The target is the RNA polymerase-binding protein Rnk from Cytophagales.

Target sequence: MNTLIISRLDYQRLQQWIGRAKTDFNFSNNQTNEILRTVNEATLLDPADMPADVVTMNSRVRLTYPESNHTLEVQLVYPELANIEKKRISIFAPLAVAILGCRQGTLTKMNTPNGTVTIKIEEVIYQPEAAGHMAL

Starting nanobody, numbered sequentially along the chain: QVQLVESGGGLVQPGGSLRLSCAASGSGFTIFAMGWYRQAPGEQRESVASMDESGTTKYADSVKGRFTISRDNAKNTVALQMNSLKPEDTAVYYCHALVLSDKGLDEYWGQGTQVTVSS

Here is the predicted structure of the unmutated complex.
């Protein structure tokens, strides 16, 4: 069973951000519904119980395109810190939704106009929970 | 959005050389990997060469040692130096990019440039 794992802290923060996104930033229902679907289907754990190899908010991860083994490093961030040119991706971006809560070594897919793209989570380089940075 | 513009195709004799170039234009994106595919008449499109930001390359076996891919990340360009060309290399060559944007990760294709290797 490919159960997604999200910390209770991230869940609470994401719910708050989803509320802010609709009211304060005028995001569409489509932009927020993908995140809601993901987080509402996930298994919730306390931050101290999070496995170190799960992608969490503020994690920095290495991704691999399996067909060529090409790699990309990104950090998942809340929207105010997003900067695509510095590879900080907002939780509302499709790539962030596709990888949040997934374990290292798994394959995930996201839809594009030209079909689906498959991405491997090669390594969780930094996870706040494992590093003791619970206040992030 | 990202647009890919190819150049450098043409007609060349066997044993000759060509250099293809591709530039990505736009802003608000990071190019994850760039490369080249080719398609001969009646055949499926096949990967020729690609390179990511770390410099990791992939070449089709049929072009190893003859083709060299290079990338200028500052200009978002990729080039394919094709040496010792053979008639079997005749095809339309397409620039290909894997692009990260706030819309996600997606594939982009150029319009194609014809390479013909003929006596």
């Amino acid at each position: 069973m490919n159960t997604l794992i999200i910390s209770r802290l991230d869940y609470q923060r994401l719910q708050q951000w989803i509320g802010r996104a609709k009211t304060d930033f005028n995001f569409s229902n489509n932009q927020t519904n993908e995140i809601l679907r993901t987080v509402n289907e996930a298994t919730l754990l306390d931050p101290a119980d999070m496995p170190a190899d799960v992608v969490t908010m503020n994690s920095r991860v290495r991704l691999t395109y399996p067909e060529s083994n090409h790699t990309l490093e990104v950090q998942l961030v809340y929207p105010e810190l997003a900067n695509i040119e510095k590879k900080r991706i907002s939780i509302f971006a499709p790539l962030a939704v596709a990888i949040l809560g997934c374990r290292q070594g798994t394959l995930t897919k996201m839809n594009t106009p030209n079909g689906t793209v498959t991405i491997k989570i090669e390594e969780v380089i930094y996870q706040p929970e494992a590093a003791g940075h619970m206040a992030l | 959005q990202v647009q890919l513009v190819e150049s450098g195709g043409g007609l060349v004799q066997p044993g000759g050389s060509l250099r293809l170039s591709c530039a990505a234009s736009g802003s608000g994106f990071t190019i994850f990997a760039m490369g080249w595919y080719r398609q001969a008449p009646g055949e499926q499109r096949e990967s020729v060469a690609s390179m990511d930001e770390s410099g990791t390359t992939k070449y089709a076996d049929s072009v190893k040692g003859r083709f060299t891919i290079s990338r200028d990340n500052a200009k978002n360009t990729v080039a394919l130096q094709m040496n010792s060309l053979k008639p079997e290399d005749t095809a339309v060559y397409y620039c290909h990019a894997l692009v990260l944007s706030d819309k996600g990760l997606d594939e982009y294709w150029g319009q194609g440039t014809q390479v013909t290797v003929s006596s």

All structures and binding changes here come from computational prediction, not from laboratory measurement.

S101N, compared with the starting nanobody as our reference, is predicted to reduce affinity for Rnk. Ser101 in the binder's CDR3 only grazes Rnk's Ile84, and the asparagine variant cannot be placed reliably on the target. So marginal a contact doesn't explain the loss, and serine stays.

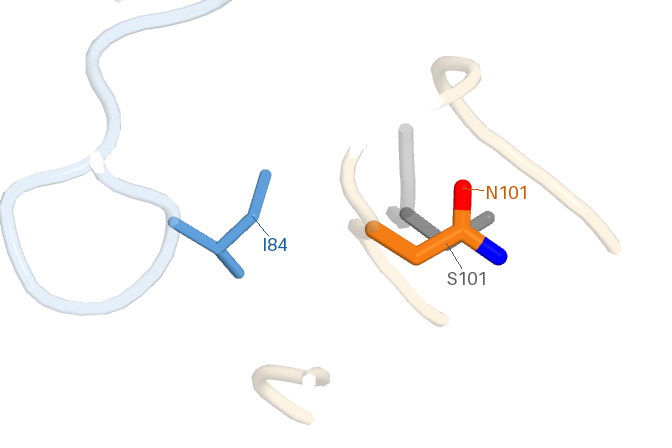
S101N beside Rnk's Ile84, with the old side chain in gray, the new one in orange and the target in blue. Each close-up shows one of several predicted models, with close polar atoms joined by dashes; the text follows the consensus of the predictions, so the two can differ.

With the reference as the baseline, L105I in CDR3 raises predicted affinity sharply. Leucine lies against Rnk's Met110 and Ile119, and isoleucine keeps both while adding Tyr65, so its β-branched shape may fit these hydrophobic strand residues better. Elsewhere, the binder's Lys58 and Leu98 settle against Rnk's His70 as Asp52 lets go of it. This variant becomes the reference.

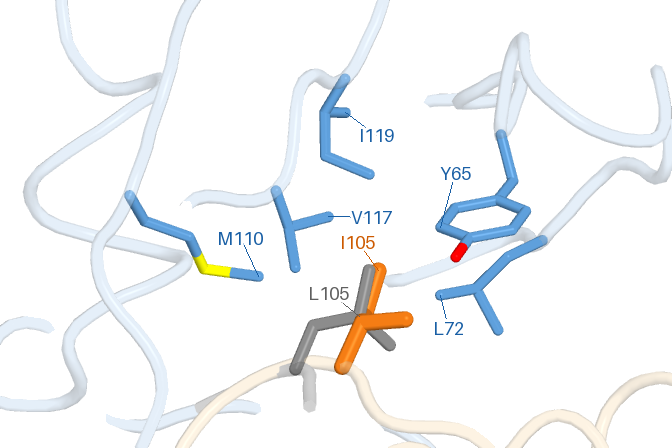
L105I among Rnk's Tyr65, Leu72, Met110, Val117 and Ile119.

For S101Y, modelled binding is much lower. Where serine skimmed Rnk's Ile84, tyrosine leaves no dependable model of the complex. Both larger replacements have now fared worse, which suggests that the loop needs a small residue here. The reference stands.

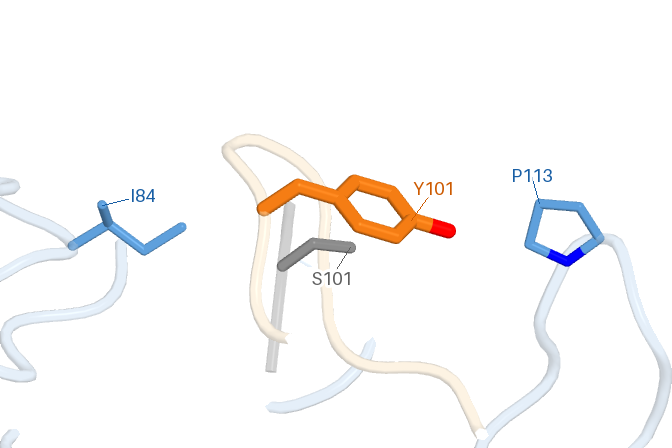
S101Y with Rnk's Ile84 and Pro113.

Applied together to the reference, L100F and G104F in CDR3 are predicted to strongly disfavor binding. Leu100 rests on Rnk's Ile84 and Lys87, while Gly104 hardly reaches Met110. With two phenylalanines, the binding mode becomes uncertain. Crowding is plausible, but neither ring can be singled out, and both are dropped.

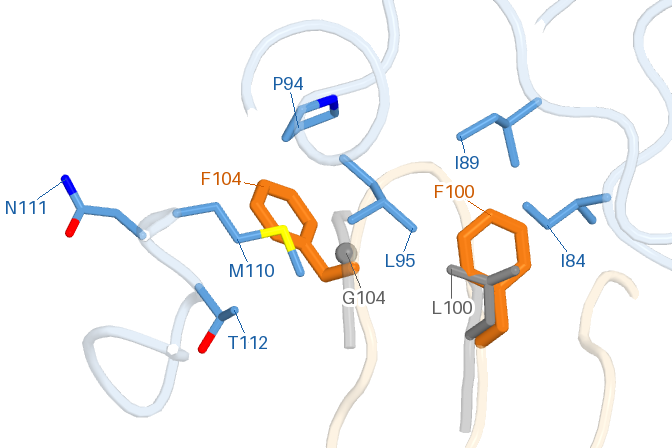
L100F and G104F laid onto the reference pose, near Rnk's Ile84, Ile89, Pro94 and Met110.

The T30I and I105P variant is expected to bind about as strongly as the reference. In CDR1, Ile30 keeps threonine's contact with Rnk's Lys87 and adds Glu85. Pro105 still meets Rnk's Met110 and Ile119 but trades Tyr65 for Leu95, so this patch seems to accept another compact nonpolar residue. The two mutations could also be offsetting each other, and neither is kept.

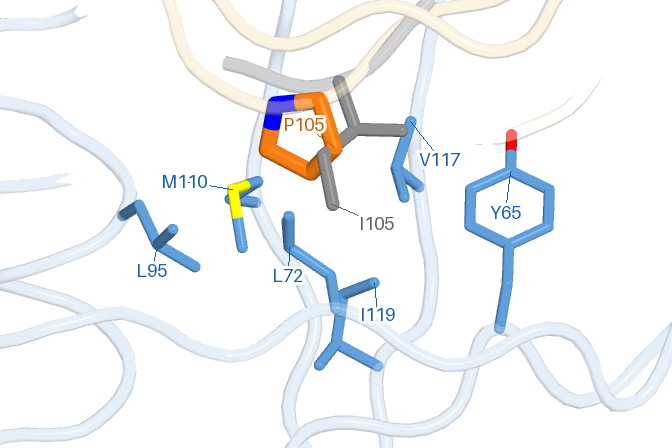
I105P among Rnk's Tyr65, Leu95, Met110 and Ile119.

As a result of T30P and A33N, both in CDR1, computed affinity decreases steeply. Thr30 sits against Rnk's Lys87 and Ala33 against its His70, but the variant yields no trustworthy arrangement to compare. Proline may distort the loop, or asparagine may crowd the histidine. We stay with the reference.

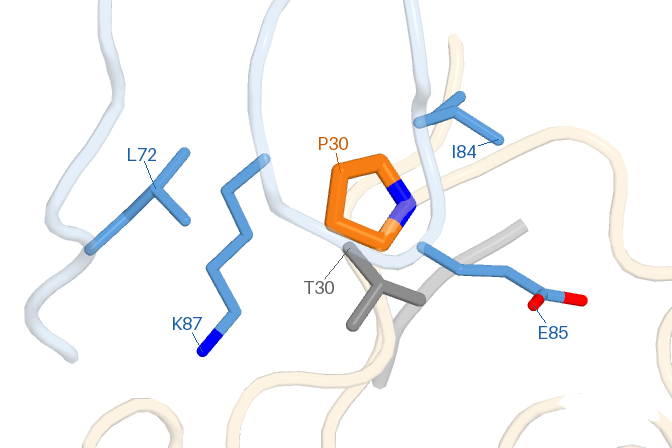
T30P near Rnk's Leu72, Ile84, Glu85 and Lys87.

G104Y, compared with the reference, is predicted to preserve affinity. Glycine offered almost no contact, whereas tyrosine lies across Rnk's Pro94, Thr112 and Pro113. The binder's neighboring Lys103 also meets Pro94 and forms a main-chain hydrogen bond with Rnk's Leu95. Aromatic rings often pair well with prolines, but Ile105 loses the target's Tyr65, perhaps cancelling the benefit. The reference is unchanged.

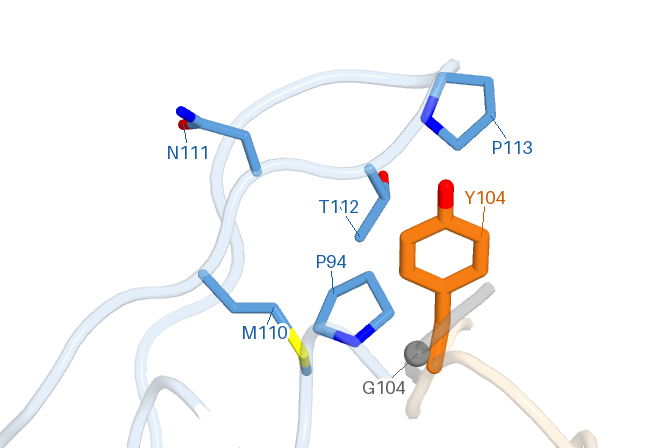
G104Y with Rnk's Pro94, Met110, Thr112 and Pro113.

Against the same baseline, D52A in CDR2 lowers predicted affinity greatly. In the reference, Asp52 only brushes Rnk's His70 and Thr71, and with alanine the complex is no longer modelled with confidence. Those faint contacts don't account for so large a drop. Alanine is not adopted.

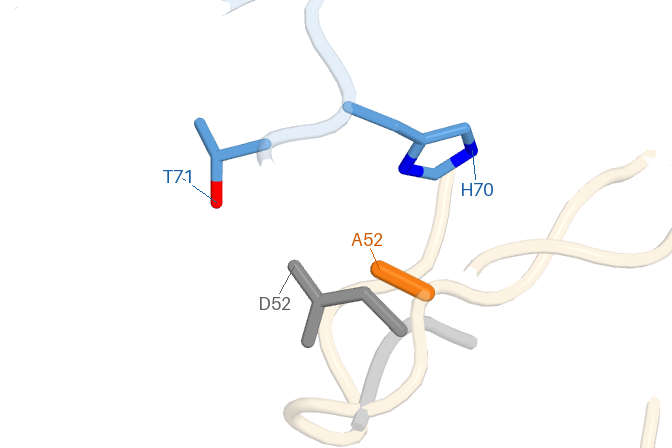
D52A beside Rnk's His70 and Thr71.

For T30V, predicted binding is higher. Valine swaps threonine's hydroxyl for a methyl, keeps the contact with Rnk's Lys87 and adds Glu85, perhaps suiting the aliphatic stems of these charged residues. Farther away, the binder's Asp52 returns to Rnk's His70, Leu100 reaches Ile89, and Asp106 hydrogen-bonds to Thr112, so better seating overall may contribute. T30V joins L105I in the reference.

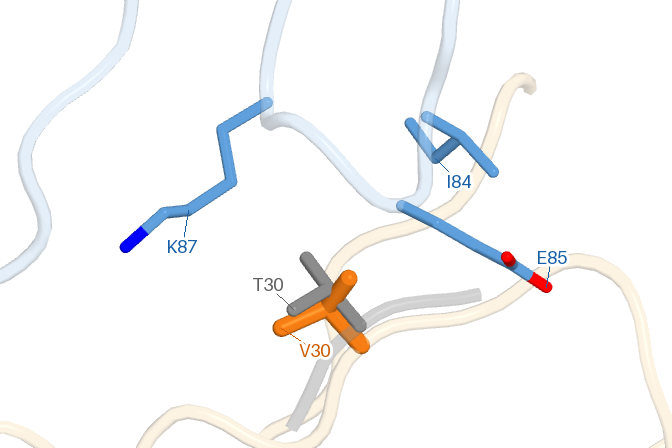
T30V with Rnk's Ile84, Glu85 and Lys87.

Introduced into this reference, L100Y and D102Y heavily disfavor modelled binding. Leu100 nestles among Rnk's Leu72, Ile84, Lys87 and Ile89, while Asp102, also in CDR3, only skirts the target's Ile84, Ala93 and Pro94. The double tyrosine finds no convincing placement and is discarded. Both variants with a ring at 100 have lost badly, hinting at a leucine-sized site, though each carried a second mutation.

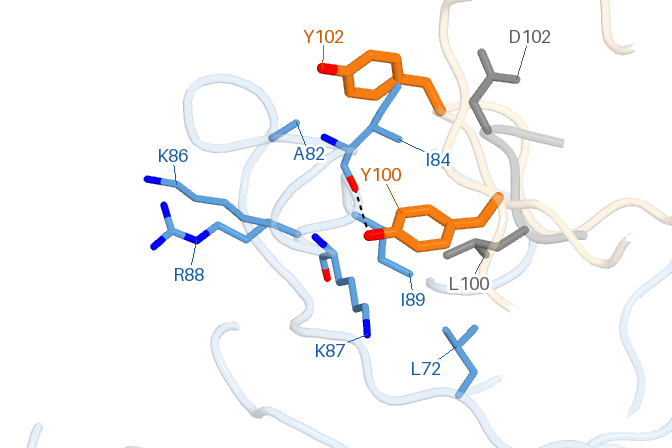
L100Y and D102Y near Rnk's Leu72, Ile84, Lys87 and Ile89.

The F29S variant is expected to bind as strongly as the reference. Phenylalanine and serine at this CDR1 position both make only glancing contact with Rnk's Ile84, so the ring apparently adds little to the interface. The binder's Asp52 gains hydrogen bonds to Rnk's His70 and Thr71, while Val30 slips off Lys87. Phe29 stays.

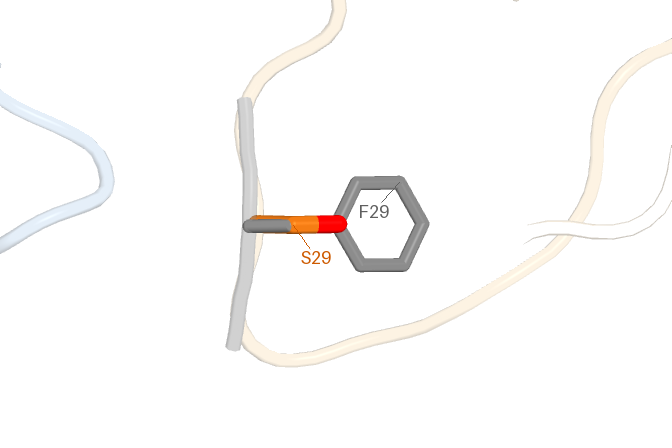
F29S, with no Rnk residue close enough to be drawn.

With G104P and D106F in CDR3, computed affinity holds. Proline reaches Rnk's Pro94 and Pro113, which glycine did not. Asp106 hydrogen-bonded to Rnk's Thr112 and leaned on Asn114, whereas Phe106 lies against Tyr65, Met110 and Val117. Nonpolar packing may be making up for the lost polar contact, but the pair brings no net gain and is left behind.

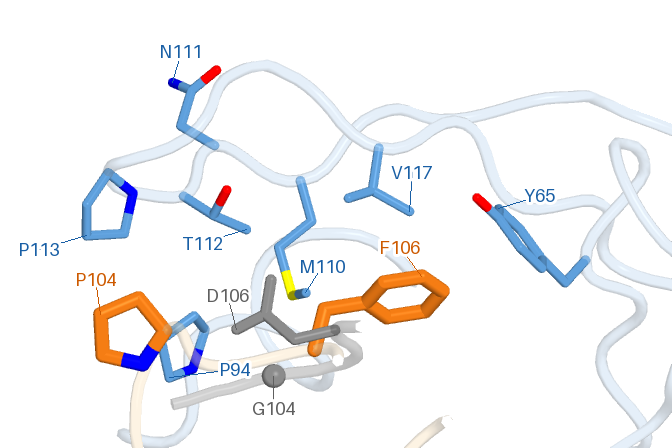
G104P and D106F among Rnk's Tyr65, Pro94, Met110, Thr112, Pro113 and Val117.

D52G with G104Y, compared with the reference, is predicted to enhance affinity. Gly52 gives up most of aspartate's contact with Rnk's His70. Tyr104 again covers Rnk's Pro94, Thr112 and Pro113, and Lys103 again bonds to the Leu95 backbone. The binder's Leu100 adds the target's Val74, while Val30 leaves Glu85 and Lys87 and Ile105 leaves Tyr65.

Glycine may permit a backbone adjustment that alanine cannot, letting CDR3 settle more closely. However, G104Y was neutral alone before Val30 was present, and D52G was never tried alone, so the credit belongs to the pair. Both enter the reference.

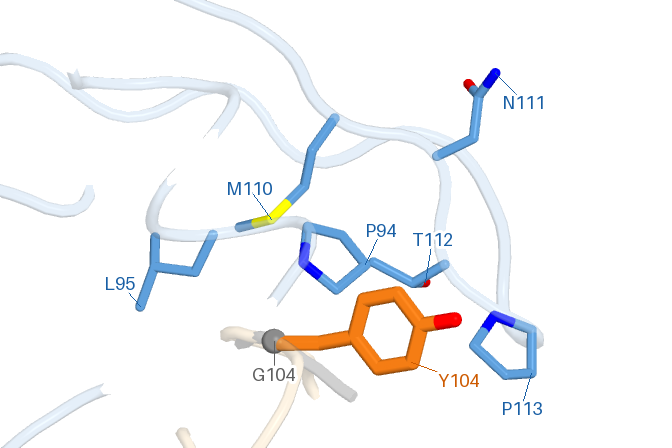
G104Y with Rnk's Pro94, Leu95, Thr112 and Pro113.

From this baseline, Y104L lowers predicted affinity considerably. Where tyrosine spanned Rnk's Pro94, Thr112 and Pro113, leucine scarcely reaches Pro113. The binder's Lys103 also loses its packing against Pro94, and Leu100 comes away from Rnk's Val74 and Lys87. Since glycine served in earlier references, leucine may be unsettling the loop as well as covering less surface. Tyrosine is retained.

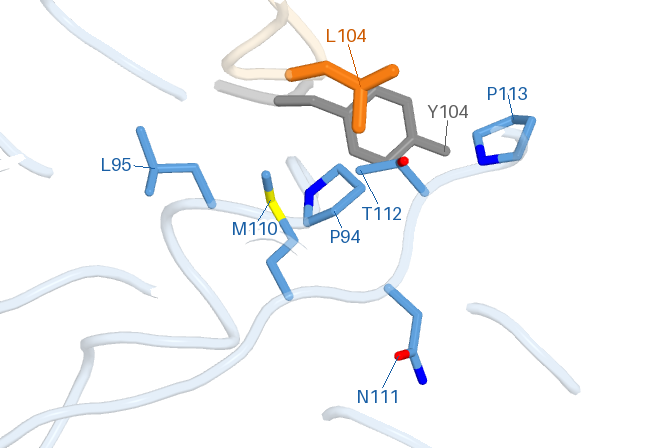
Y104L with Rnk's Pro94, Leu95, Thr112 and Pro113.

For F32Y in CDR1 with S50Q in CDR2, modelled binding is far lower. Phe32 lies on Rnk's Thr71 and Leu72, and Ser50 hydrogen-bonds to the adjacent His70. The variant has no well-defined bound position. Both mutations add bulk against the same target strand and may overcrowd it, though their effects can't be separated. Neither is kept.

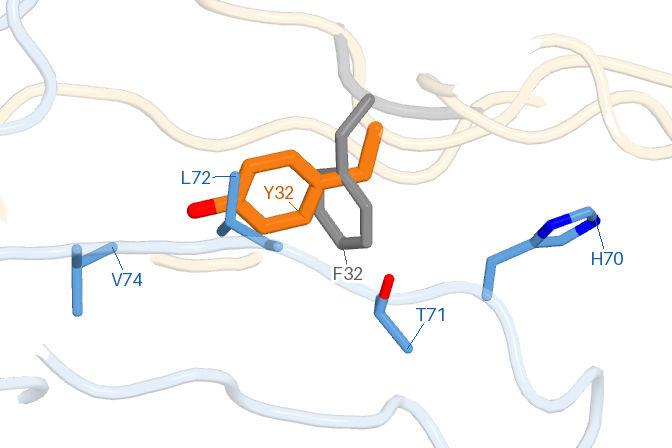
F32Y laid onto the reference pose, beside Rnk's His70, Thr71, Leu72 and Val74.

The best design overall carries T30V, D52G, G104Y and L105I, and is predicted to bind far better than the starting nanobody, with a confidently modelled interface.

Final sequence: QVQLVESGGGLVQPGGSLRLSCAASGSGFVIFAMGWYRQAPGEQRESVASMGESGTTKYADSVKGRFTISRDNAKNTVALQMNSLKPEDTAVYYCHALVLSDKYIDEYWGQGTQVTVSS

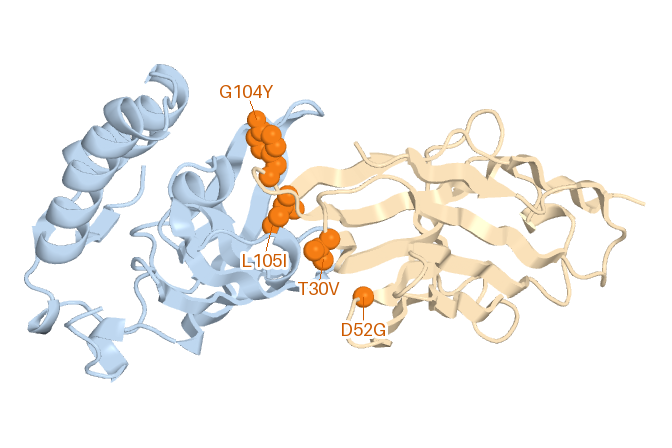
The whole final complex, with Rnk in pale blue, the nanobody in pale orange and the side chains that differ from the start as orange spheres.

The predictions favor a binder whose CDR3 lays aliphatic side chains on Rnk's hydrophobic surface. Leu100 sits among the target's Leu72, Val74, Ile84 and Ile89, and Ile105, the largest single gain, meets Leu72, Leu95, Met110 and Ile119. At 104, a flat tyrosine over Rnk's two prolines is much preferred to leucine, although its gain over glycine appeared only alongside Gly52 in a design carrying Val30. Polar contacts surround this core: the binder's Lys103 bonds to the Leu95 backbone, Asp106 to Thr112 and Asn114, and Glu107 to Tyr65 and Asn114, while Glu53 forms a salt bridge with Lys87.

In the other loops, the models favor valine over threonine at 30, and keep Phe32 and the small Ala33 and Ser50 along Rnk's strand from His70 to Leu72. They argue against asparagine or tyrosine at 101 and alanine at 52. With less certainty, because these mutations came in pairs, they also disfavor an aromatic ring at 100, proline at 30 and extra bulk facing that strand.